Scientist: Which surface does this minibinder cover on Arabidopsis homoarginine-6-hydroxylase 2-ODD-C23.2?

Target: MVIYHRKVVFTYVRAKRFYHFLNIEMVTDFKSLLPVIDISPLLAKCDDFDMAEDAGVVEVVGKLDRACRDVGFFYVIGHGISDDLINKVKEMTHQFFELPYEEKLKIKITPTAGYRGYQRIGVNFTSGKQDMHEAIDCYREFKQGKHGDIGKVLEGPNQWPGNPQEYKDLMEKYIKLCTDLSRNILRGISLALGGSPYEFEGKMLRDPFWVMRIIGYPGVNQENVIGCGAHTDYGLLTLINQDDDKTALQVKNVDGDWIPAIPIPGSFICNIGDMLTILSNGVYQSTLHKVINNSPKYRVCVAFFYETNFEAEVEPLDIFKEKHPRKETSQVAKRVVYGQHLINKVLTTFANLVENS

Starting binder: DEAVKRLIEAAEELLKEAEELIKNGDLEEAIKAAEWLLLEVKYLIFYARMLMEQGDLEAARRLLQLATELINLAQEIVDLALKLNPDSEEAKRLLEEVKKLIDRLEQLLEEIKN

Predicted structure:
Amino acid sequence: MVIYHRKVVFTYVRAKRFYHFLNIEMVTDFKSLLPVIDISPLLAKCDDFDMAEDAGVVEVVGKLDRACRDVGFFYVIGHGISDDLINKVKEMTHQFFELPYEEKLKIKITPTAGYRGYQRIGVNFTSGKQDMHEAIDCYREFKQGKHGDIGKVLEGPNQWPGNPQEYKDLMEKYIKLCTDLSRNILRGISLALGGSPYEFEGKMLRDPFWVMRIIGYPGVNQENVIGCGAHTDYGLLTLINQDDDKTALQVKNVDGDWIPAIPIPGSFICNIGDMLTILSNGVYQSTLHKVINNSPKYRVCVAFFYETNFEAEVEPLDIFKEKHPRKETSQVAKRVVYGQHLINKVLTTFANLVENS
Amino acid sequence: DEAVKRLIEAAEELLKEAEELIKNGDLEEAIKAAEWLLLEVKYLIFYARMLMEQGDLEAARRLLQLATELINLAQEIVDLALKLNPDSEEAKRLLEEVKKLIDRLEQLLEEIKN
Repeated sequence: MVIYHRKVVFTYVRAKRFYHFLNIEMVTDFKSLLPVIDISPLLAKCDDFDMAEDAGVVEVVGKLDRACRDVGFFYVIGHGISDDLINKVKEMTHQFFELPYEEKLKIKITPTAGYRGYQRIGVNFTSGKQDMHEAIDCYREFKQGKHGDIGKVLEGPNQWPGNPQEYKDLMEKYIKLCTDLSRNILRGISLALGGSPYEFEGKMLRDPFWVMRIIGYPGVNQENVIGCGAHTDYGLLTLINQDDDKTALQVKNVDGDWIPAIPIPGSFICNIGDMLTILSNGVYQSTLHKVINNSPKYRVCVAFFYETNFEAEVEPLDIFKEKHPRKETSQVAKRVVYGQHLINKVLTTFANLVENS
Repeated sequence: DEAVKRLIEAAEELLKEAEELIKNGDLEEAIKAAEWLLLEVKYLIFYARMLMEQGDLEAARRLLQLATELINLAQEIVDLALKLNPDSEEAKRLLEEVKKLIDRLEQLLEEIKN
């Protein structure tokens, strides 16, 4: 375990030291690298009354603040989720996507299945261009009637693959861990914004909805194949667990340049979304990102989206309006009803999927 | 002052919701509400400590008094859950958290007197 973790960190550090030793300016522009944040000091104290005063927490909070003010993307290490689990999630996802098409269609996305399930390659479009991926869409399950007429659209269980047989149990364990990890990272982000640790755990935020997209990108023999077009995420926080092969994820920095998100084995890539932009009163901006595939290898990406409560009316939190007052002209601070927004996107996506089938 | 009013209103609303769940006999949801009550207590303690550092002891006392009400209800829920299922690991965990928060509240209330 220690050797595996040290192997990941050691490989990355060795590459940087090698170029520096040779006096090569390969990594002279830190704007081209995403921050790597070890959150273990935050996790060690996140349940303590005095976490805000802990020196380790203060250091992590500073790194989170800088990352969220700058590019809005960062790697998370020291997260406490085992490498075995992280790798099994990807391995079992590979096994499912390798199945015959007819087997994958057994869990096909339908309105009757609550818009949960499998989508085949080539039916998703972003900005009029075909996204070359297949996916399984999953959402938090909830009791019938809990979210009224609007929520009825998403009622019902997720459609988990039966092959591999252990897939459901593995993913439900993984989702619980990702939910807890996201909550703890958000405690650090709350502190970074100058609030208490718990500002993202108030009435409209403490029973979070979640979305998971389990994505497979076919290998390509061409350059610059669009796997997923440029977009921002709409929730609070995204955790990305991806294959550590070729770099495909690109992130738009504050200078308007697309920079690569080079995979770091055993890490999550973490980014902020549109709801966090609103809640922070615009202090943190959600980040445009895309997936451009240049690899002949099949690539898996499991994206976990930590959201608000389904019924949340999302507006800037009062504490952050007070600590970070807006300029006279603000185009980003608006009230949004999360559940209505989600359902509109779900219905629009499905309608486009049917049209392009 | 306006921030304190918002904190009090949010906590009182949660208290009312939790009492309704107990009255309706929805124990599973009441246990979840107990977790949220204890989270709100931590929130109130954080801001009470900040108010104490700023010298606003009256506002701090109000927040700590409200936190005590939330803990008492959370303890009632946890005691009921343990009466119905003495082996509940979730209820045992919440009981330990209640004890820690009571100790912390008593400490802070004593600090205000001095």

Colleague: A patch of loops and neighboring helices, mixing charged and aromatic side chains. Every structure and outcome here is computed, and none rests on a binding measurement.

Scientist: The first round is Glu40→Asp, in binder helix 2, where the glutamate has no lasting target contact. Does the binder bind more or less avidly?

Colleague: Apparently neither; predicted binding is unchanged, so the starting design remains the running best. Asp40 forms a salt bridge with target Arg206, but the cost of shedding water may offset the attraction.

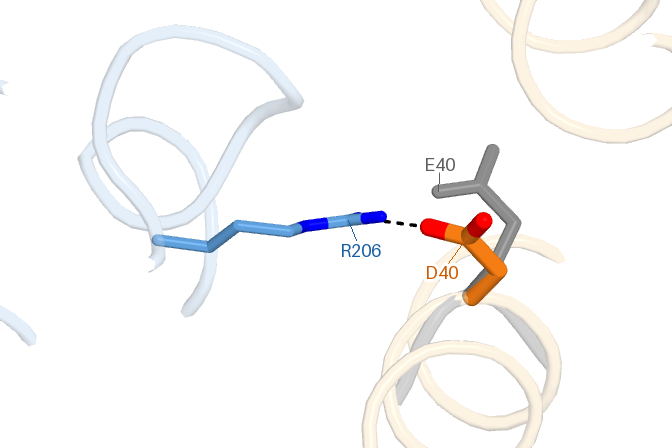
Glu40→Asp beside target Arg206, with the old side chain gray, the new one orange and the target blue. The close-ups each come from a single predicted structure, whose polar contacts are dashed; the text counts only contacts that most of the models share.

Scientist: Binder Ala3, in helix 1, has no steady partner, while Leu101, in helix 4, rests against target Phe49. Where does Ala3→Arg/Leu101→Ala stand relative to the running best?

Colleague: Ahead in the predictions, and both replacements stay. Arg3 lies against target Ile319 and pairs with target Glu322. Ala101 still touches target Phe49, now joined by binder Lys42 and Ile45. Either the charge pair or the extra room around that ring could explain the gain.

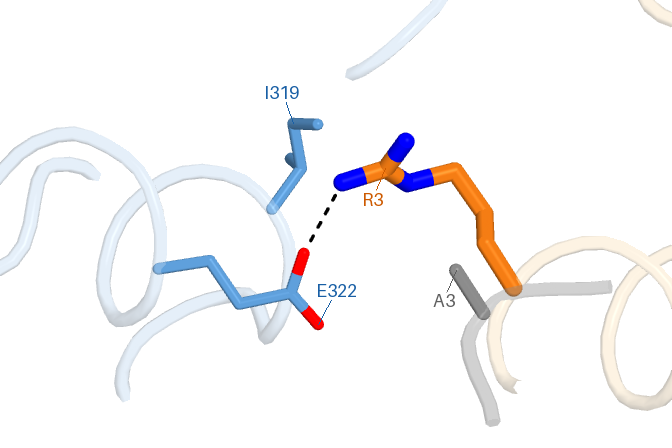
Ala3→Arg with target Ile319 and Glu322.

Scientist: In binder helix 2, Ala30 lacks regular contacts, while Tyr47 touches target Ser196 and hydrogen-bonds to target Glu199. Ala101 meets target Phe49. Does Ala30→Leu/Tyr47→Glu/Ala101→Leu make a better binder?

Colleague: No, a slightly worse one by prediction, so it is dropped. Leu30 finds no partner and Leu101 meets target Phe49, which binder Lys42 leaves. Glu47 puts negative charge beside target Glu199. Trading a hydrogen bond for repulsion plausibly hurts, though that replacement isn't isolated.

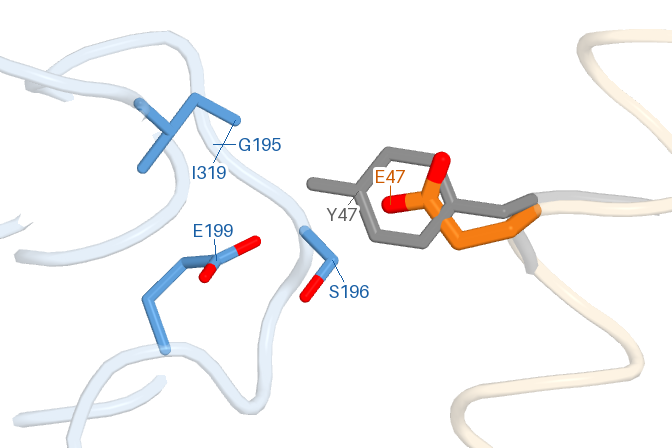
Tyr47→Glu with target Gly195, Ser196, Glu199 and Ile319.

Scientist: Ala30→Leu/Glu35→Asp/Glu40→Asp changes three helix 2 residues without steady target contacts. Is binding more or less avid?

Colleague: Modelled binding looks unchanged, and none is kept. Of the three, only Asp40 reaches the target, again pairing with its Arg206 without evident benefit.

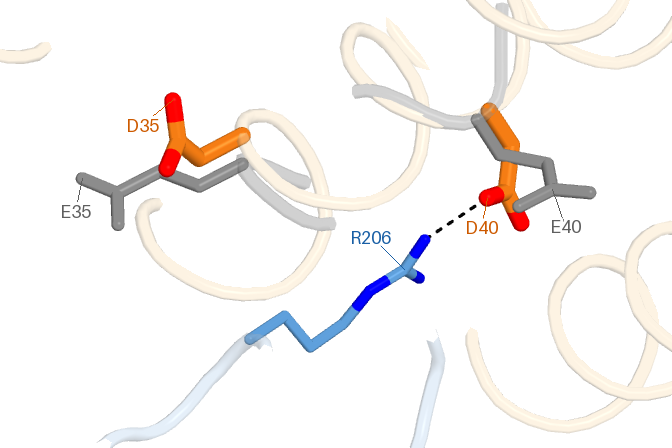
Glu35→Asp/Glu40→Asp with target Arg206.

Scientist: Where does Ala10→Trp/Tyr47→Leu/Ala101→Leu stand? Binder Ala10, in helix 1, has no partner, Tyr47 holds target Ser196 and Glu199, and Ala101 touches target Phe49.

Colleague: Far behind the running best in predicted binding, so it is discarded. Trp10 leans on target Lys203, but Leu47, with no hydroxyl, keeps neither tyrosine contact. Leu101 touches target Phe49 while binder Lys42 and Ile45 lose it. The missing hydrogen bond or the added bulk at 10 and 101 could be responsible.

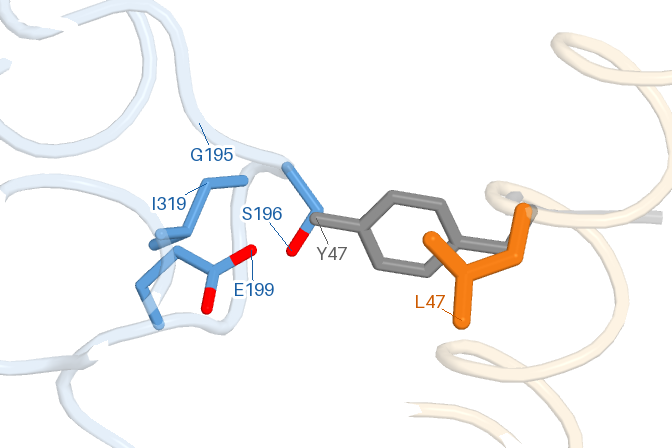
Tyr47→Leu with target Gly195, Ser196, Glu199 and Ile319.

Scientist: Binder Val4, in helix 1, makes no lasting contact, and Leu39, in helix 2, sits against target Tyr198 and Glu201. Does Val4→Leu/Leu39→Ile make a better binder?

Colleague: Yes, slightly, as computed, and both carry forward. Leu4 stays off the interface and Ile39 keeps the same partners. Binder Glu17 pairs with target Arg206, though binder Glu97 nears the like-charged target Asp47. A subtle shift in fit may be the cause.

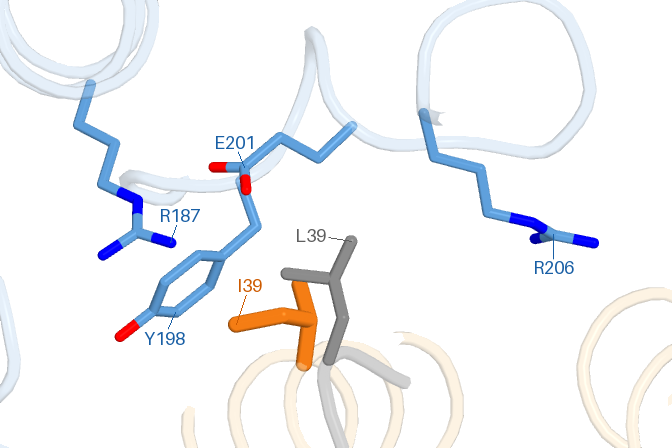
Leu39→Ile with target Arg187, Tyr198, Glu201 and Arg206.

Scientist: After Leu27→Tyr/Ala30→Leu/Glu40→Asp, all at helix 2 positions lacking regular partners, does it bind more or less avidly?

Colleague: Neither, the predictions suggest, and the running best stands. Tyr27 and Leu30 don't engage the target. Asp40 pairs with target Arg206 while binder Glu17 switches from that arginine to target Lys203, so the salt bridges may simply be reshuffled.

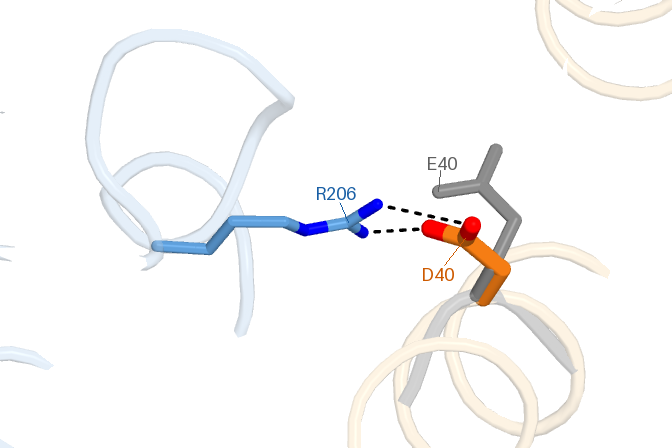
Glu40→Asp with target Arg206.

Scientist: Where does Leu4→Val/Ala30→Leu/Ile39→Leu stand? Of these binder residues, only Ile39 touches the target, at its Tyr198 and Glu201.

Colleague: Level with the running best as modelled, so nothing changes. Leu39 has the same partners, and Val4 and Leu30 have none. Since this undoes the earlier pair of replacements without clear loss, any preference for them seems small.

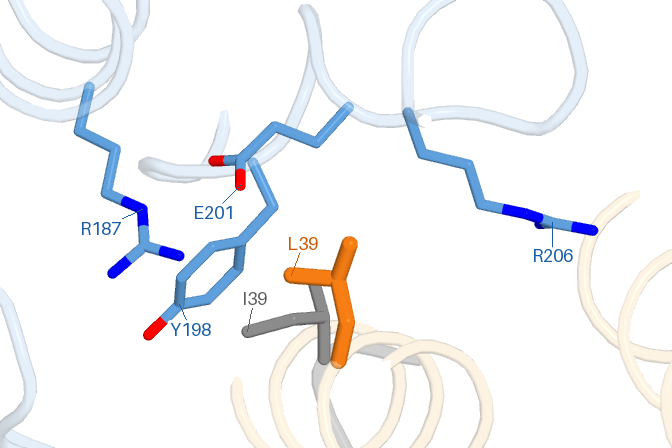
Ile39→Leu with target Arg187, Tyr198, Glu201 and Arg206.

Scientist: Neither binder Ala10 nor Glu35 steadily touches the target. Does Ala10→Arg/Glu35→Asp make a better binder?

Colleague: Yes, by a slight predicted margin, and both are kept. Arg10 hydrogen-bonds to the target backbone at Tyr198 and Glu201 and covers its Gly202. It also nears the positive target Arg206, which binder Glu40 now pairs with, while binder Tyr43 loses target Ser196 and Glu199. Asp35 has no partner, so the backbone bonds are a plausible cause, though neither replacement is tried alone.

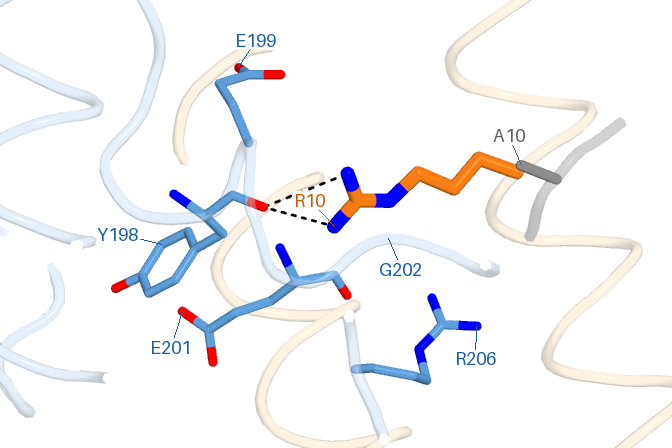
Ala10→Arg with target Tyr198, Glu199, Glu201, Gly202 and Arg206.

Scientist: In binder helix 1, Arg6 pairs with target Asp318 and Glu322, and Leu14 lies against target Arg206. In helix 4, Arg104 touches target Phe49 and pairs with target Asp50. After Arg6→Tyr/Leu14→Lys/Arg104→Asn, does it bind more or less avidly?

Colleague: Far less avidly, by prediction, and all three are rejected. Tyr6 loses both acidic partners, and Asn104 retains only target Phe49. Lys14 bonds to the backbone of target Glu201 but brings positive charge near target Arg206, while binder Arg10 loses its backbone bonds. Poorer charge matching probably contributes, though the blame can't be divided.

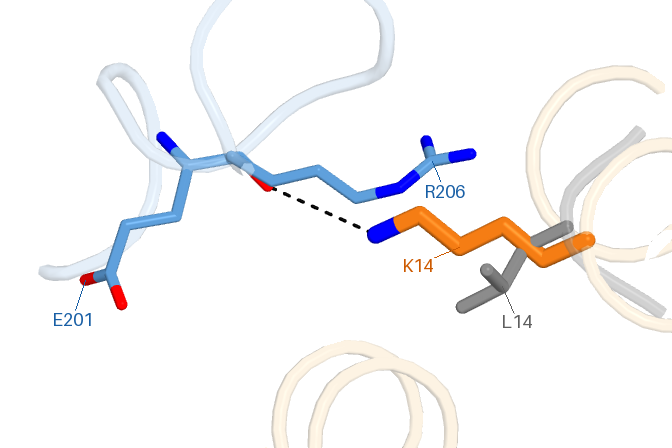
Leu14→Lys with target Glu201 and Arg206.

Scientist: Binder Glu9, in helix 1, has no steady partner, and Ile45, in helix 2, touches target Phe49. Where does Glu9→Arg/Ile45→Phe stand?

Colleague: Level in computed binding, and it isn't adopted. Arg9 stays off the target. Phe45 meets target Phe49, which gains binder Lys100 but loses binder Ala101, so the larger ring seems merely to rearrange the packing.

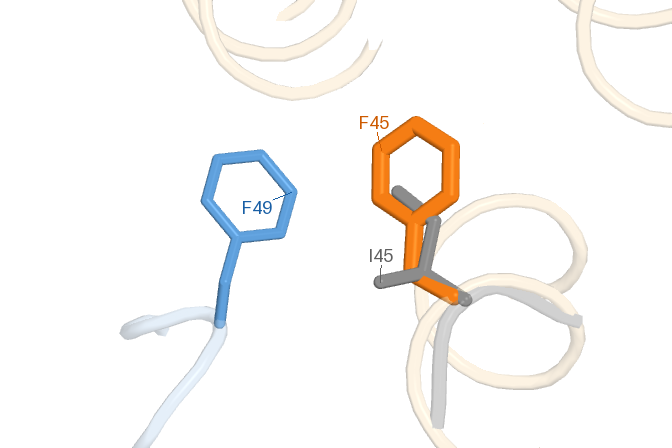
Ile45→Phe with target Phe49.

Scientist: Does Glu12→Arg/Ile22→Leu, at helix 1 positions off the interface, make a better binder?

Colleague: No, it is predicted to be no different and is set aside. Neither new side chain engages the target, which probably explains why.

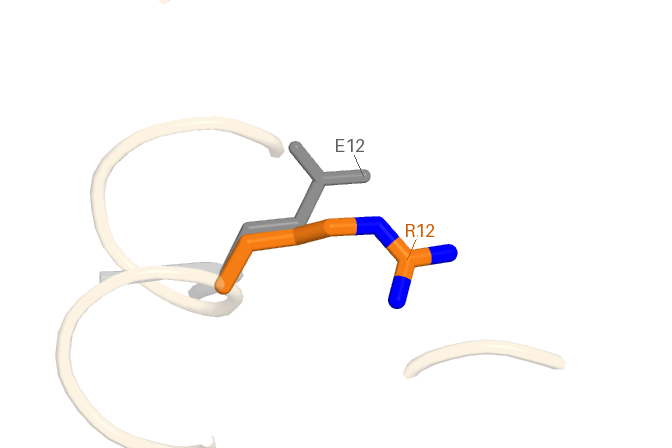
Glu12→Arg, with no target residue near enough to draw.

Scientist: Binder Glu19, in helix 1, and Gln54, in helix 2, also lack partners. After Glu19→Lys/Gln54→Glu, is binding more or less avid?

Colleague: Expected binding is about the same, so the running best holds. Neither new residue reaches the target, and contacts gained and lost elsewhere bring no evident net change.

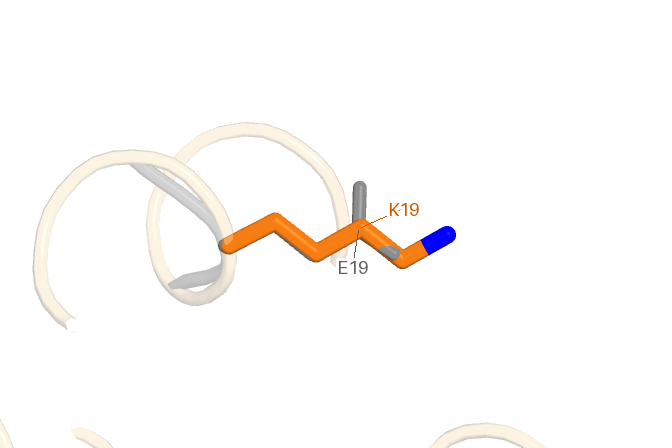
Glu19→Lys, with the old binder overlaid on the new pose and no target residue near enough to draw.

Scientist: Where does Ala33→Met/Gln54→Glu stand? Neither original helix 2 residue has a lasting target contact.

Colleague: Level with the running best in the predictions, and neither is retained. Met33 and Glu54 likewise find no partner, so they presumably have little influence.

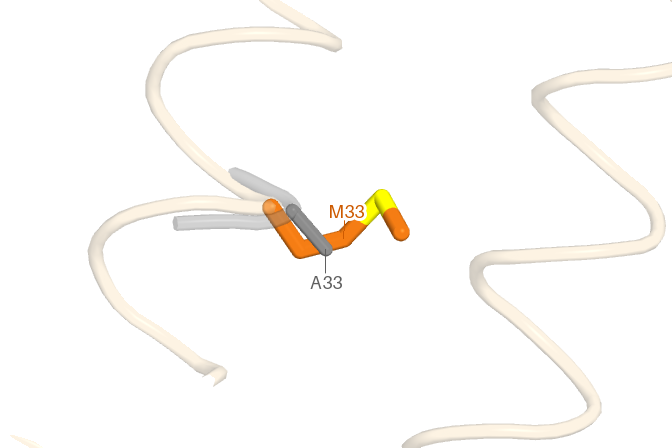
Ala33→Met, with no target residue near enough to draw.

Scientist: Which design is best overall?

Colleague: The one carrying Ala3→Arg/Val4→Leu/Ala10→Arg/Glu35→Asp/Leu39→Ile/Leu101→Ala. It is predicted to bind far better than the start, with a confidently modelled interface.

Its sequence: DERLKRLIERAEELLKEAEELIKNGDLEEAIKAADWLLIEVKYLIFYARMLMEQGDLEAARRLLQLATELINLAQEIVDLALKLNPDSEEAKRLLEEVKKAIDRLEQLLEEIKN

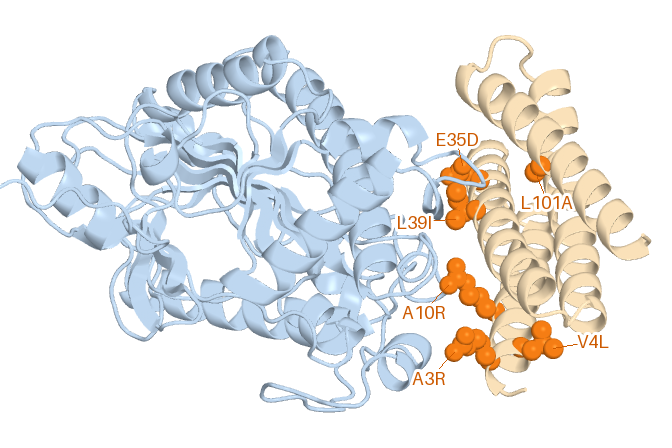
The final complex, with the target pale blue, the binder pale orange and side chains that differ from the start as orange spheres.

Scientist: What does this target want from a binder?

Colleague: The predictions favor arginines at binder positions 3 and 6, facing the acidic target Asp318 and Glu322 patch, and at 104, facing target Asp50. They also favor a long hydrogen-bond donor at 10 that reaches the target's loop backbone. These preferences are inferred from combined replacements.

Helix 2 carries much of the modelled interface. Binder Tyr47 offers a ring and hydroxyl to target Ser196 and Glu199, and isoleucine or leucine at 39 fits target Tyr198. Binder Trp36, Tyr43 and Phe46 add aromatic packing and binder Arg49 adds salt bridges, though these are never varied. Around target Phe49, the favored arrangement is a hydrophobic residue at 45 with a small one at 101.

The predictions discourage combinations that put glutamate or leucine at 47, or that strip the arginines from 6 and 104 while adding lysine at 14. Changes away from the interface generally offer little, as does the extra salt bridge from aspartate at 40.